Scientist: The target is a PAS domain S-box-containing protein from Arcicella: MFCLSSNTHCDSFRDFHSATPLLAAYEFMEISRKDALEFELFESFAHDKQWAFDLNKVKRFLQDRKNSIVITCKNQKIEWVNKGFSRMTGYESGEALGQFPRFLQGKETSSEAKIKIRNKLNLQEKYSGKIINYRKNGEKYLCKVDILPVFDKQNSLVNFIAFEHEVEK

The starting nanobody, numbered sequentially, is: QVQLQESGGGLVQPGGSLRLSCAASGDTSSLYLLGWYRQSPGKQRELVATIFRNGSTSHVYSVKGRFTISRENAKNAWYLQMNSLKPEDTGVYYCHAATKSYKESWGQGTQVTVSS

Structure prediction before any mutation:
Amino acid sequence: MFCLSSNTHCDSFRDFHSATPLLAAYEFMEISRKDALEFELFESFAHDKQWAFDLNKVKRFLQDRKNSIVITCKNQKIEWVNKGFSRMTGYESGEALGQFPRFLQGKETSSEAKIKIRNKLNLQEKYSGKIINYRKNGEKYLCKVDILPVFDKQNSLVNFIAFEHEVEK
Amino acid sequence: QVQLQESGGGLVQPGGSLRLSCAASGDTSSLYLLGWYRQSPGKQRELVATIFRNGSTSHVYSVKGRFTISRENAKNAWYLQMNSLKPEDTGVYYCHAATKSYKESWGQGTQVTVSS
């Protein structure tokens, strides 16, 4: 289904210059395929770990391509990240896997925030807050972080999942 | 790196069957998703079926009940059994694999033609 108007139309809703409609459609389809792949990889990870967790919550969160997901083991080592993590931090997925999230921290990262996160995660509790992190290029940014414990179908803690996005100071 | 090789395509009459095979070589221990895509004449490449690490599968609606993806871990291979083939199933079929870090591998494609 589509529509077309003088500025935009329903036939894939053209926002581009008239000289690029086929290229724009190809780029949209490839972005859509890559977004679907991202969620399929997440599903494969969650199924492999036997998560007892609402996967649709993650699917909805990932609809905003700026949103970042970080999954750690119970000892805080990174086991998976989405593409939004790479867009936000500048680190590729392969650079983050196996690392502790502290590699994103720096001079202005609050010690109080770090202690609070550790305490909440040790109690297997949710954490919500903001933390200053640093991109690969050294630029600091303020990150809104919501961390949830994840249990498997045998009710054992297996992961923590962090829902993240950059906010203005 | 991972290399993928498809086989099993060909010409078949409507209602017929084909079995596609994908053989993987190289560092296959890192693969997290295995699947099949197809590209029909004049159309974009589309996902057909996926098999996840835990063995569960997903199929696009247009092939559900007719196509079945499966895998054989001992051979680093996965398959697409295609039954009740229709002319609209005509296209080049590509096997596909992806790692947890978003690295993708594609086969070269095998032609499937469904016509009388």
């Amino acid at each position: 289904m589509f529509c077309l108007s003088s500025n935009t139309h329903c036939d894939s809703f053209r926002d581009f210059h008239s000289a690029t409609p086929l290229l724009a459609a190809y780029e949209f389809m490839e972005i859509s395929r890559k977004d679907a792949l991202e969620f399929e990889l997440f599903e494969s990870f969650a199924h492999d770990k036997q998560w007892a967790f609402d996967l649709n919550k993650v699917k909805r969160f990932l609809q905003d391509r700026k949103n970042s997901i970080v999954i750690t083991c119970k000892n805080q080592k990174i086991e998976w990240v989405n593409k939004g993590f790479s867009r936000m931090t500048g680190y590729e997925s392969g650079e983050a896997l196996g690392q502790f999230p502290r590699f994103l921290q720096g001079k202005e990262t609050s010690s109080e925030a770090k202690i609070k996160i550790r305490n909440k995660l040790n109690l297997q509790e949710k954490y919500s807050g903001k933390i200053i992190n640093y991109r690969k290029n050294g630029e600091k940014y303020l990150c809104k972080v919501d961390i949830l414990p994840v249990f498997d179908k045998q009710n054992s803690l297996v992961n923590f999942i962090a829902f993240e996005h950059e906010v203005e100071k | 790196q991972v290399q993928l090789q498809e086989s099993g395509g060909g010409l078949v009459q409507p209602g017929g069957s084909l079995r596609l095979s994908c053989a993987a070589s190289g560092d296959t221990s890192s693969l997290y998703l295995l699947g099949w895509y197809r590209q029909s004449p004049g159309k974009q490449r589309e996902l057909v079926a996926t098999i996840f690490r835990n063995g569960s599968t997903s199929h696009v609606y247009s092939v559900k009940g007719r196509f079945t993806i499966s895998r054989e871990n001992a051979k680093n291979a996965w398959y697409l059994q295609m039954n009740s083939l229709k002319p609209e199933d005509t296209g080049v079929y590509y096997c596909h694999a992806a790692t947890k870090s978003y690295k993708e591998s594609w086969g070269q494609g095998t032609q499937v033609t469904v016509s009388s």

Colleague: All structures and changes in binding here come from prediction, not measurement.

Scientist: What do the binder mutations Leu33 to Ile and Tyr102 to Ile do? Leu33, in CDR1, touches target Glu40 and Leu41. Tyr102, in CDR3, contacts target Glu38, Leu41, Trp80, Asn82, Lys83 and Ser93, and hydrogen-bonds to Val81's backbone.

Colleague: The design ranks far lower, with no reliable placement on the target. Isoleucine's branched shape may fit either site poorly.

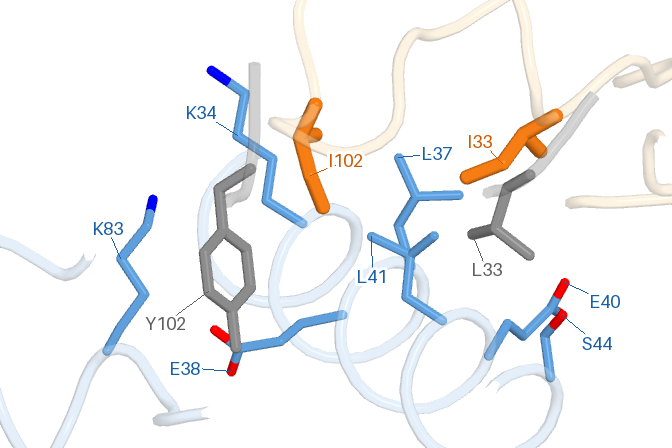
Tyr102 to Ile and Leu33 to Ile near target Glu38, Glu40 and Leu41, with old side chains gray, new ones orange and target residues blue. The close-ups each come from a single predicted structure, whose polar contacts are dashed; the text goes by what most predictions agree on, which may be fewer bonds.

Scientist: And Asn54 to Gly with Lys100 to Leu? Asn54, in CDR2, touches target His47, while Lys100, in CDR3, hydrogen-bonds to target Glu79's backbone.

Colleague: The pair is predicted to stabilize the complex and is kept. Gly54 has no lasting contact, but Leu100 nestles against target Phe45 and Trp80, rings that probably suit a hydrophobic neighbor.

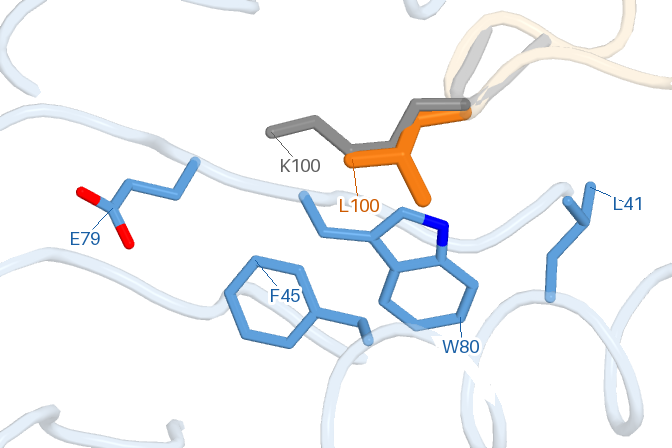
Lys100 to Leu beside target Phe45, Glu79 and Trp80.

Scientist: What about adding Ser58 to Lys and Ser101 to Ala? Ser58, in CDR2, has no regular partner, and Ser101's backbone hydrogen-bonds to target Ser93.

Colleague: This ranks higher, becoming the best design so far. Ala101 preserves the backbone bond, and Lys58 forms a salt bridge with target Glu43, a plausible source of the gain.

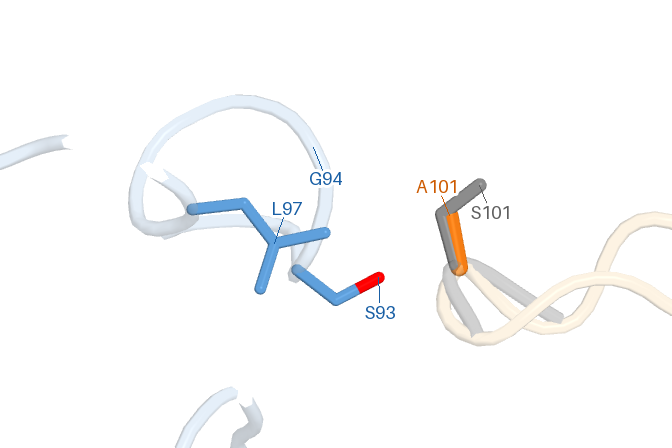
Ser101 to Ala near target Ser93, Gly94 and Leu97.

Scientist: How do Tyr32 to Asn and Tyr102 to Asp fare? Tyr32, in CDR1, rests on target Ser44 and Phe45, its backbone bonding to Ser44. Tyr102 lies between target Leu41 and Trp80.

Colleague: They rank lower and are dropped. Asn32 bonds to Ser44, and Asp102 forms salt bridges with target Lys34 and Lys83, apparently too little to offset the lost packing on Phe45 and Trp80.

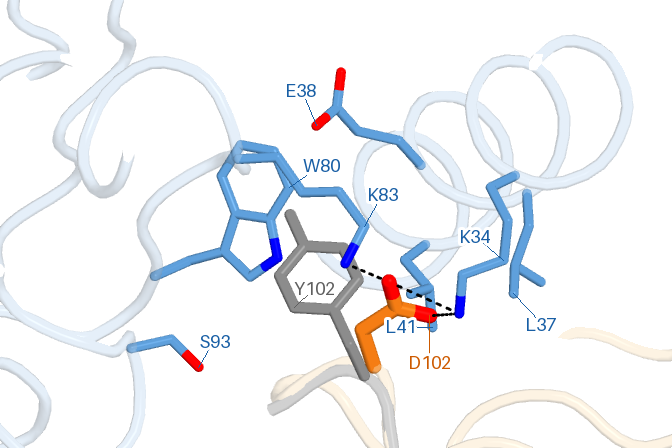
Tyr102 to Asp among target Lys34, Leu41 and Lys83.

Scientist: What about Tyr32 to Glu with Glu104 to Tyr? Tyr32 covers target Phe45, while Glu104, in CDR3, pairs with target Arg33 and touches Leu37.

Colleague: They are predicted to destabilize the complex greatly, and no trustworthy pose emerges. Removing Glu104's salt bridge could be costly, as could placing an acid near target Asp48.

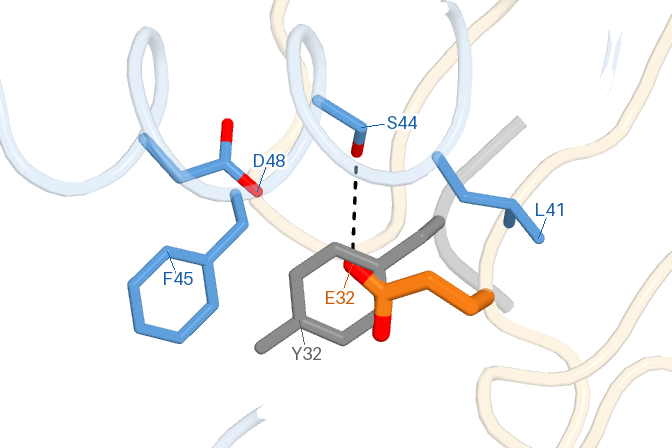
Tyr32 to Glu near target Ser44, Phe45 and Asp48.

Scientist: Suppose we revert Lys58 to Ser and Leu100 to Lys, which currently meet target Glu43 and the Phe45 and Trp80 rings, respectively?

Colleague: That ranks far lower. Ser58 loses the salt bridge, and Lys100 regains target Glu79's backbone and touches Trp80, but leaves Phe45. Since Gly54 and Ala101 remain, Lys58, Leu100 or both probably drove the earlier gains.

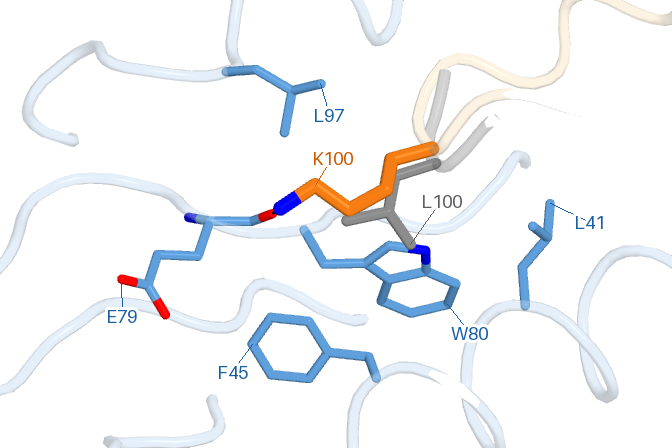
Leu100 to Lys beside target Phe45, Glu79 and Trp80.

Scientist: And Phe52 to Tyr with Tyr102 to Glu? Phe52, in CDR2, lies against target Glu43, Ser44 and His47, and Tyr102 reaches Trp80 on the target.

Colleague: The ranking hardly moves, so neither is kept. Tyr52 adds a hydrogen bond to Glu43. Glu102 pairs with target Lys34 and Lys83 but sits near the like-charged Glu38. Gains and losses may cancel.

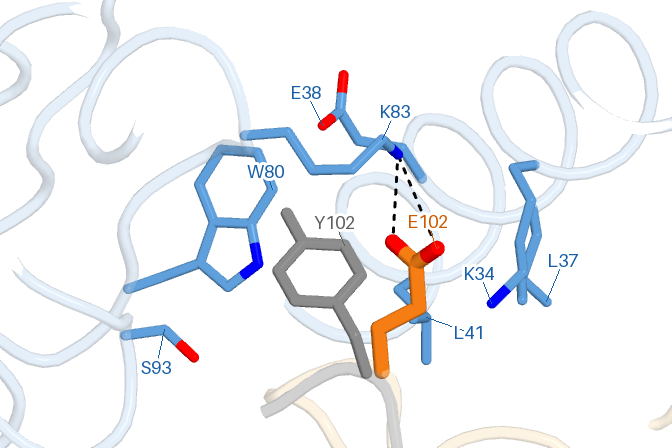
Tyr102 to Glu among target Lys34, Glu38 and Lys83.

Scientist: What happens with Gly54 to Ala and Tyr102 to Trp? Gly54 grazes target Asp48, and Tyr102 bonds to target Val81's backbone.

Colleague: The design ranks about level and is set aside. Ala54 touches target His47, while Trp102 retains the Val81 bond and most of the packing. The site seems to accept a larger ring without rewarding it.

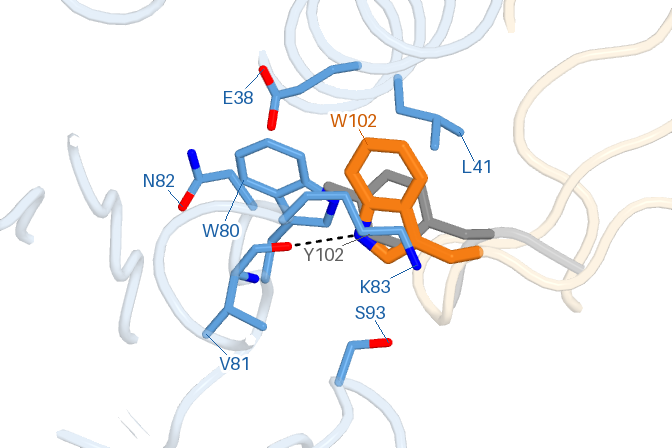
Tyr102 to Trp near target Leu41, Trp80 and Val81.

Scientist: How about Leu100 to Tyr and Ala101 to Met? Leu100 sits on target Phe45 and Trp80, and Ala101's backbone bonds to target Ser93.

Colleague: A large destabilization is predicted. Tyr100 trades both rings for target Leu97, and Met101 only brushes Ser93 and Gly94. This stretch of loop may lack room for the extra bulk.

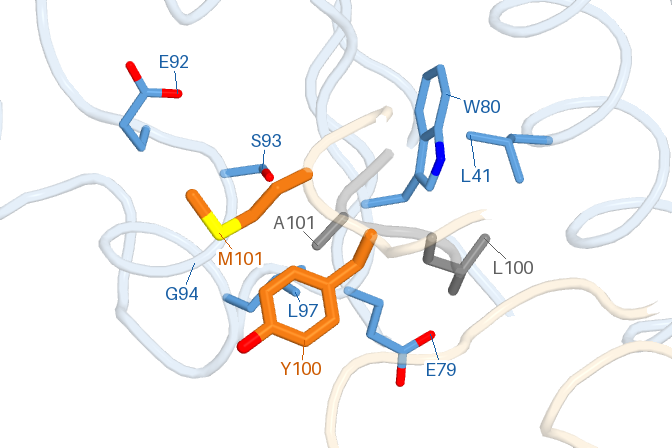
Leu100 to Tyr and Ala101 to Met near target Trp80, Ser93 and Leu97.

Scientist: And Leu33 to Arg with Ala98 to Arg? Leu33 contacts target Glu40 and Leu41, while Ala98, in CDR3, skims target Leu37 and Leu41.

Colleague: They rank much lower, without a dependable pose. Long, charged side chains probably sit badly against those leucines.

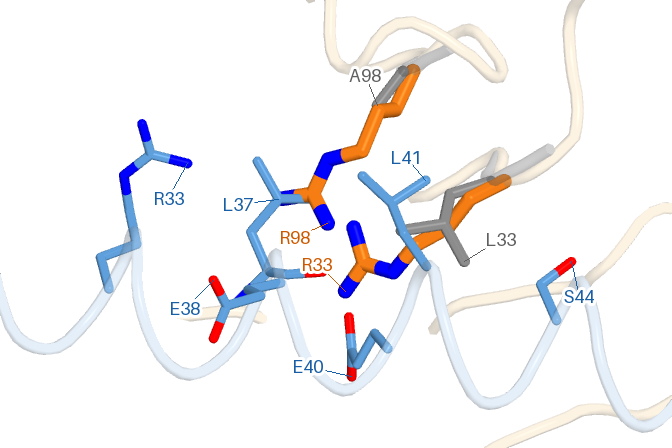
Leu33 to Arg and Ala98 to Arg, overlaid on the earlier design's pose near target Leu37, Glu40 and Leu41.

Scientist: What do Tyr32 to Arg and Tyr102 to Lys give? The tyrosines touch target Phe45 and Trp80, respectively.

Colleague: The design ranks far lower, although Arg32 pairs with target Asp48 and Lys102 with target Glu38. Both aromatic contacts disappear, and binder Phe52 loses target Glu43 and His47, which may outweigh the new salt bridges.

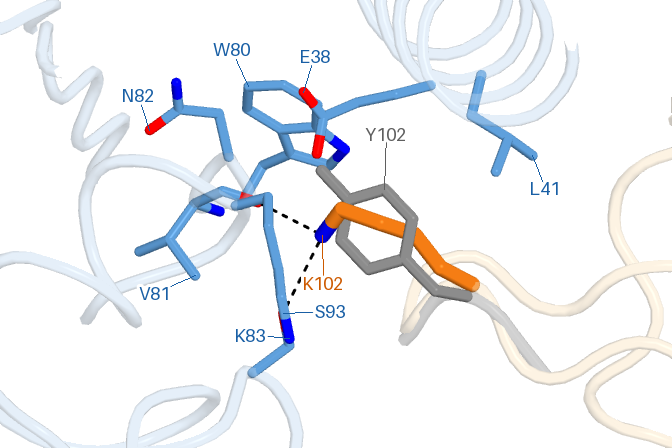
Tyr102 to Lys among target Glu38, Val81 and Ser93.

Scientist: And Tyr32 to Met with Tyr102 to Leu, replacing those same rings on target Phe45 and Trp80?

Colleague: These are predicted to destabilize the complex sharply. Met32 just grazes target Leu41, and Leu102 touches Leu37, Glu38, Leu41 and Lys83 but misses Trp80. Hydrophobicity alone seems insufficient at one or both sites.

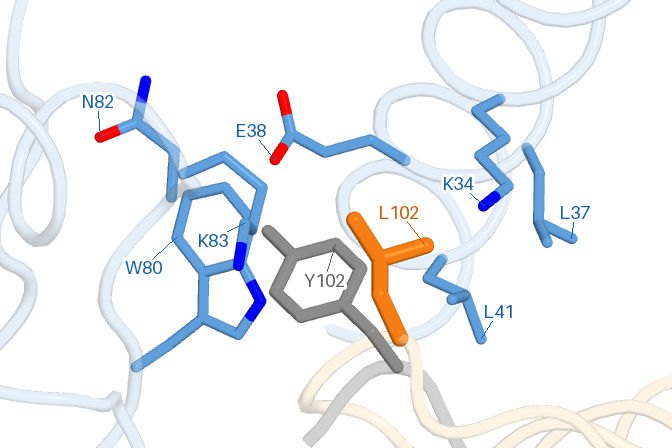
Tyr102 to Leu near target Leu37, Leu41 and Trp80.

Scientist: What about Leu33 to Asn, Phe52 to Asn and Arg53 to Thr? Along one target helix, Leu33 meets Glu40 and Leu41, Phe52 covers Glu43, Ser44 and His47, and Arg53 bonds to Ser44 and pairs with Asp48.

Colleague: Together they rank far lower. Asn33 keeps Leu41 and bonds to Ser44, Asn52 touches only Ser44, and Thr53 scarcely reaches Asp48. Thinner coverage of the helix is a likely cause.

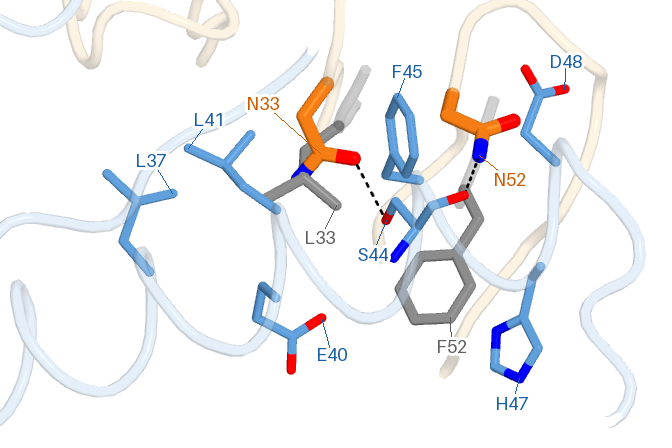
Leu33 to Asn and Phe52 to Asn along target Leu41, Ser44 and His47.

Scientist: How do Tyr102 to Gln and Glu104 to Gln compare? Tyr102 spans target Leu41 and Trp80, and Glu104 pairs with target Arg33.

Colleague: They rank well below the best design so far. Gln102 hydrogen-bonds to target Glu38 and Lys83 but loses Trp80, while Gln104 keeps target Leu37 without the salt bridge. Either loss could be responsible.

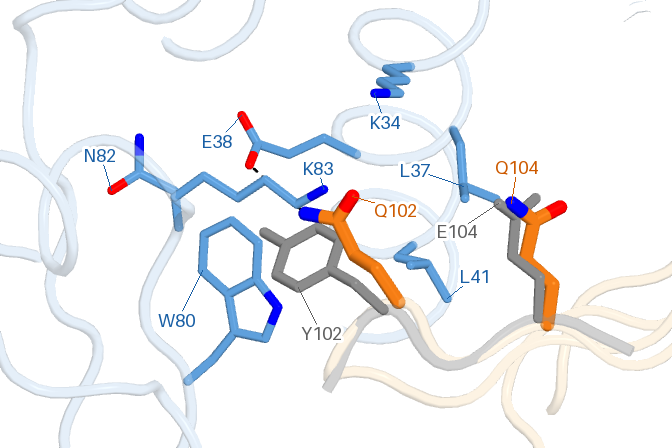
Tyr102 to Gln and Glu104 to Gln near target Leu37, Glu38 and Lys83.

Scientist: And Phe52 to Ser, Ser56 to Tyr and Tyr102 to Phe? Phe52 covers target Glu43, Ser44 and His47, Ser56 in CDR2 has no stable contact, and Tyr102 bonds to target Val81.

Colleague: The combination is predicted to stabilize the complex and carries forward. Tyr56 takes over Ser44 and His47, hydrogen-bonding to the latter. Ser52, Tyr32 and Gly54's backbone bond to target Asp48, and Lys58 also pairs with target Glu40. Phe102 keeps most of the packing without the Val81 bond. The rearranged CDR2 contacts may explain the gain.

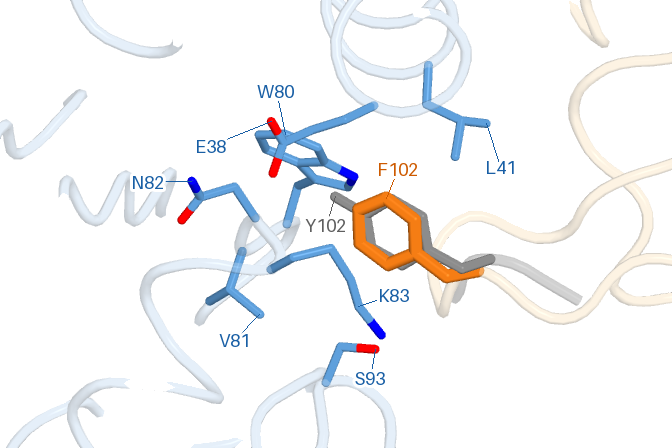
Tyr102 to Phe among target Leu41, Trp80 and Val81.

Scientist: What about Ser30 to Gly, Arg53 to Lys and Phe102 to Tyr? Ser30, in CDR1, has no steady partner, Arg53 now only grazes target Asp48, and Phe102 sits against target Leu41 and Trp80.

Colleague: The ranking is essentially unchanged, so they are left out. Gly30 and Lys53 remain peripheral. Tyr102 restores the bond to target Val81, while Leu100 loses target Phe45. The hydroxyl appears optional.

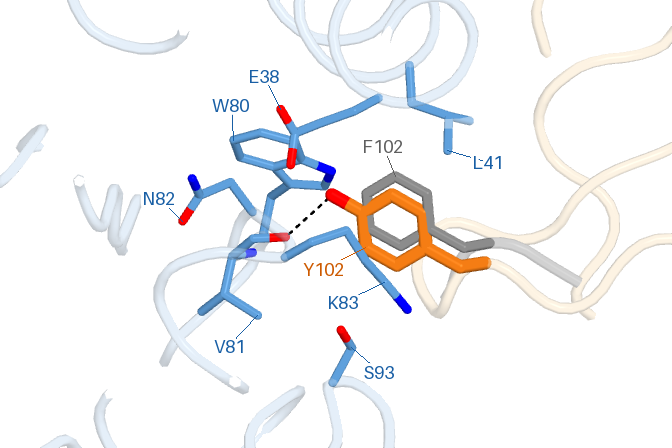
Phe102 to Tyr near target Trp80, Val81 and Ser93.

Scientist: Which design is best overall?

Colleague: The one carrying Ser52, Gly54, Tyr56, Lys58, Leu100, Ala101 and Phe102. It ranks far higher than the start, with a confidently predicted interface: QVQLQESGGGLVQPGGSLRLSCAASGDTSSLYLLGWYRQSPGKQRELVATISRGGYTKHVYSVKGRFTISRENAKNAWYLQMNSLKPEDTGVYYCHAATLAFKESWGQGTQVTVSS

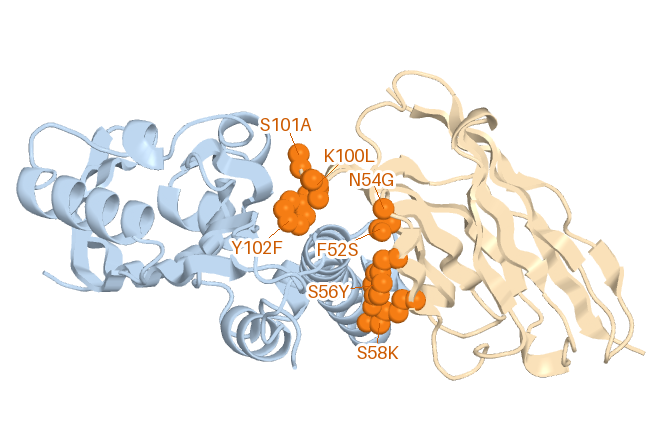
The final complex, with the target pale blue, the binder pale orange and side chains that differ from the start as orange spheres.

Scientist: So what does this target want from a binder?

Colleague: The predictions favor a hydrophobic center: Tyr32 on target Phe45, Leu33 on Leu41, Leu100 on Phe45 and Trp80, and an aromatic ring at binder position 102 between Leu41 and Trp80, although glutamate there holds level alongside Tyr52. Around it, they favor Lys58 facing target Glu40 and Glu43, Glu104 facing Arg33, and Tyr56 on His47, with small Ser52 and Gly54 bonding to Asp48.

They disfavor replacing Tyr32, Leu33 or Glu104, enlarging binder positions 100 and 101, and generally trading central packing for charge. Because mutations came in groups, each individual preference remains an inference.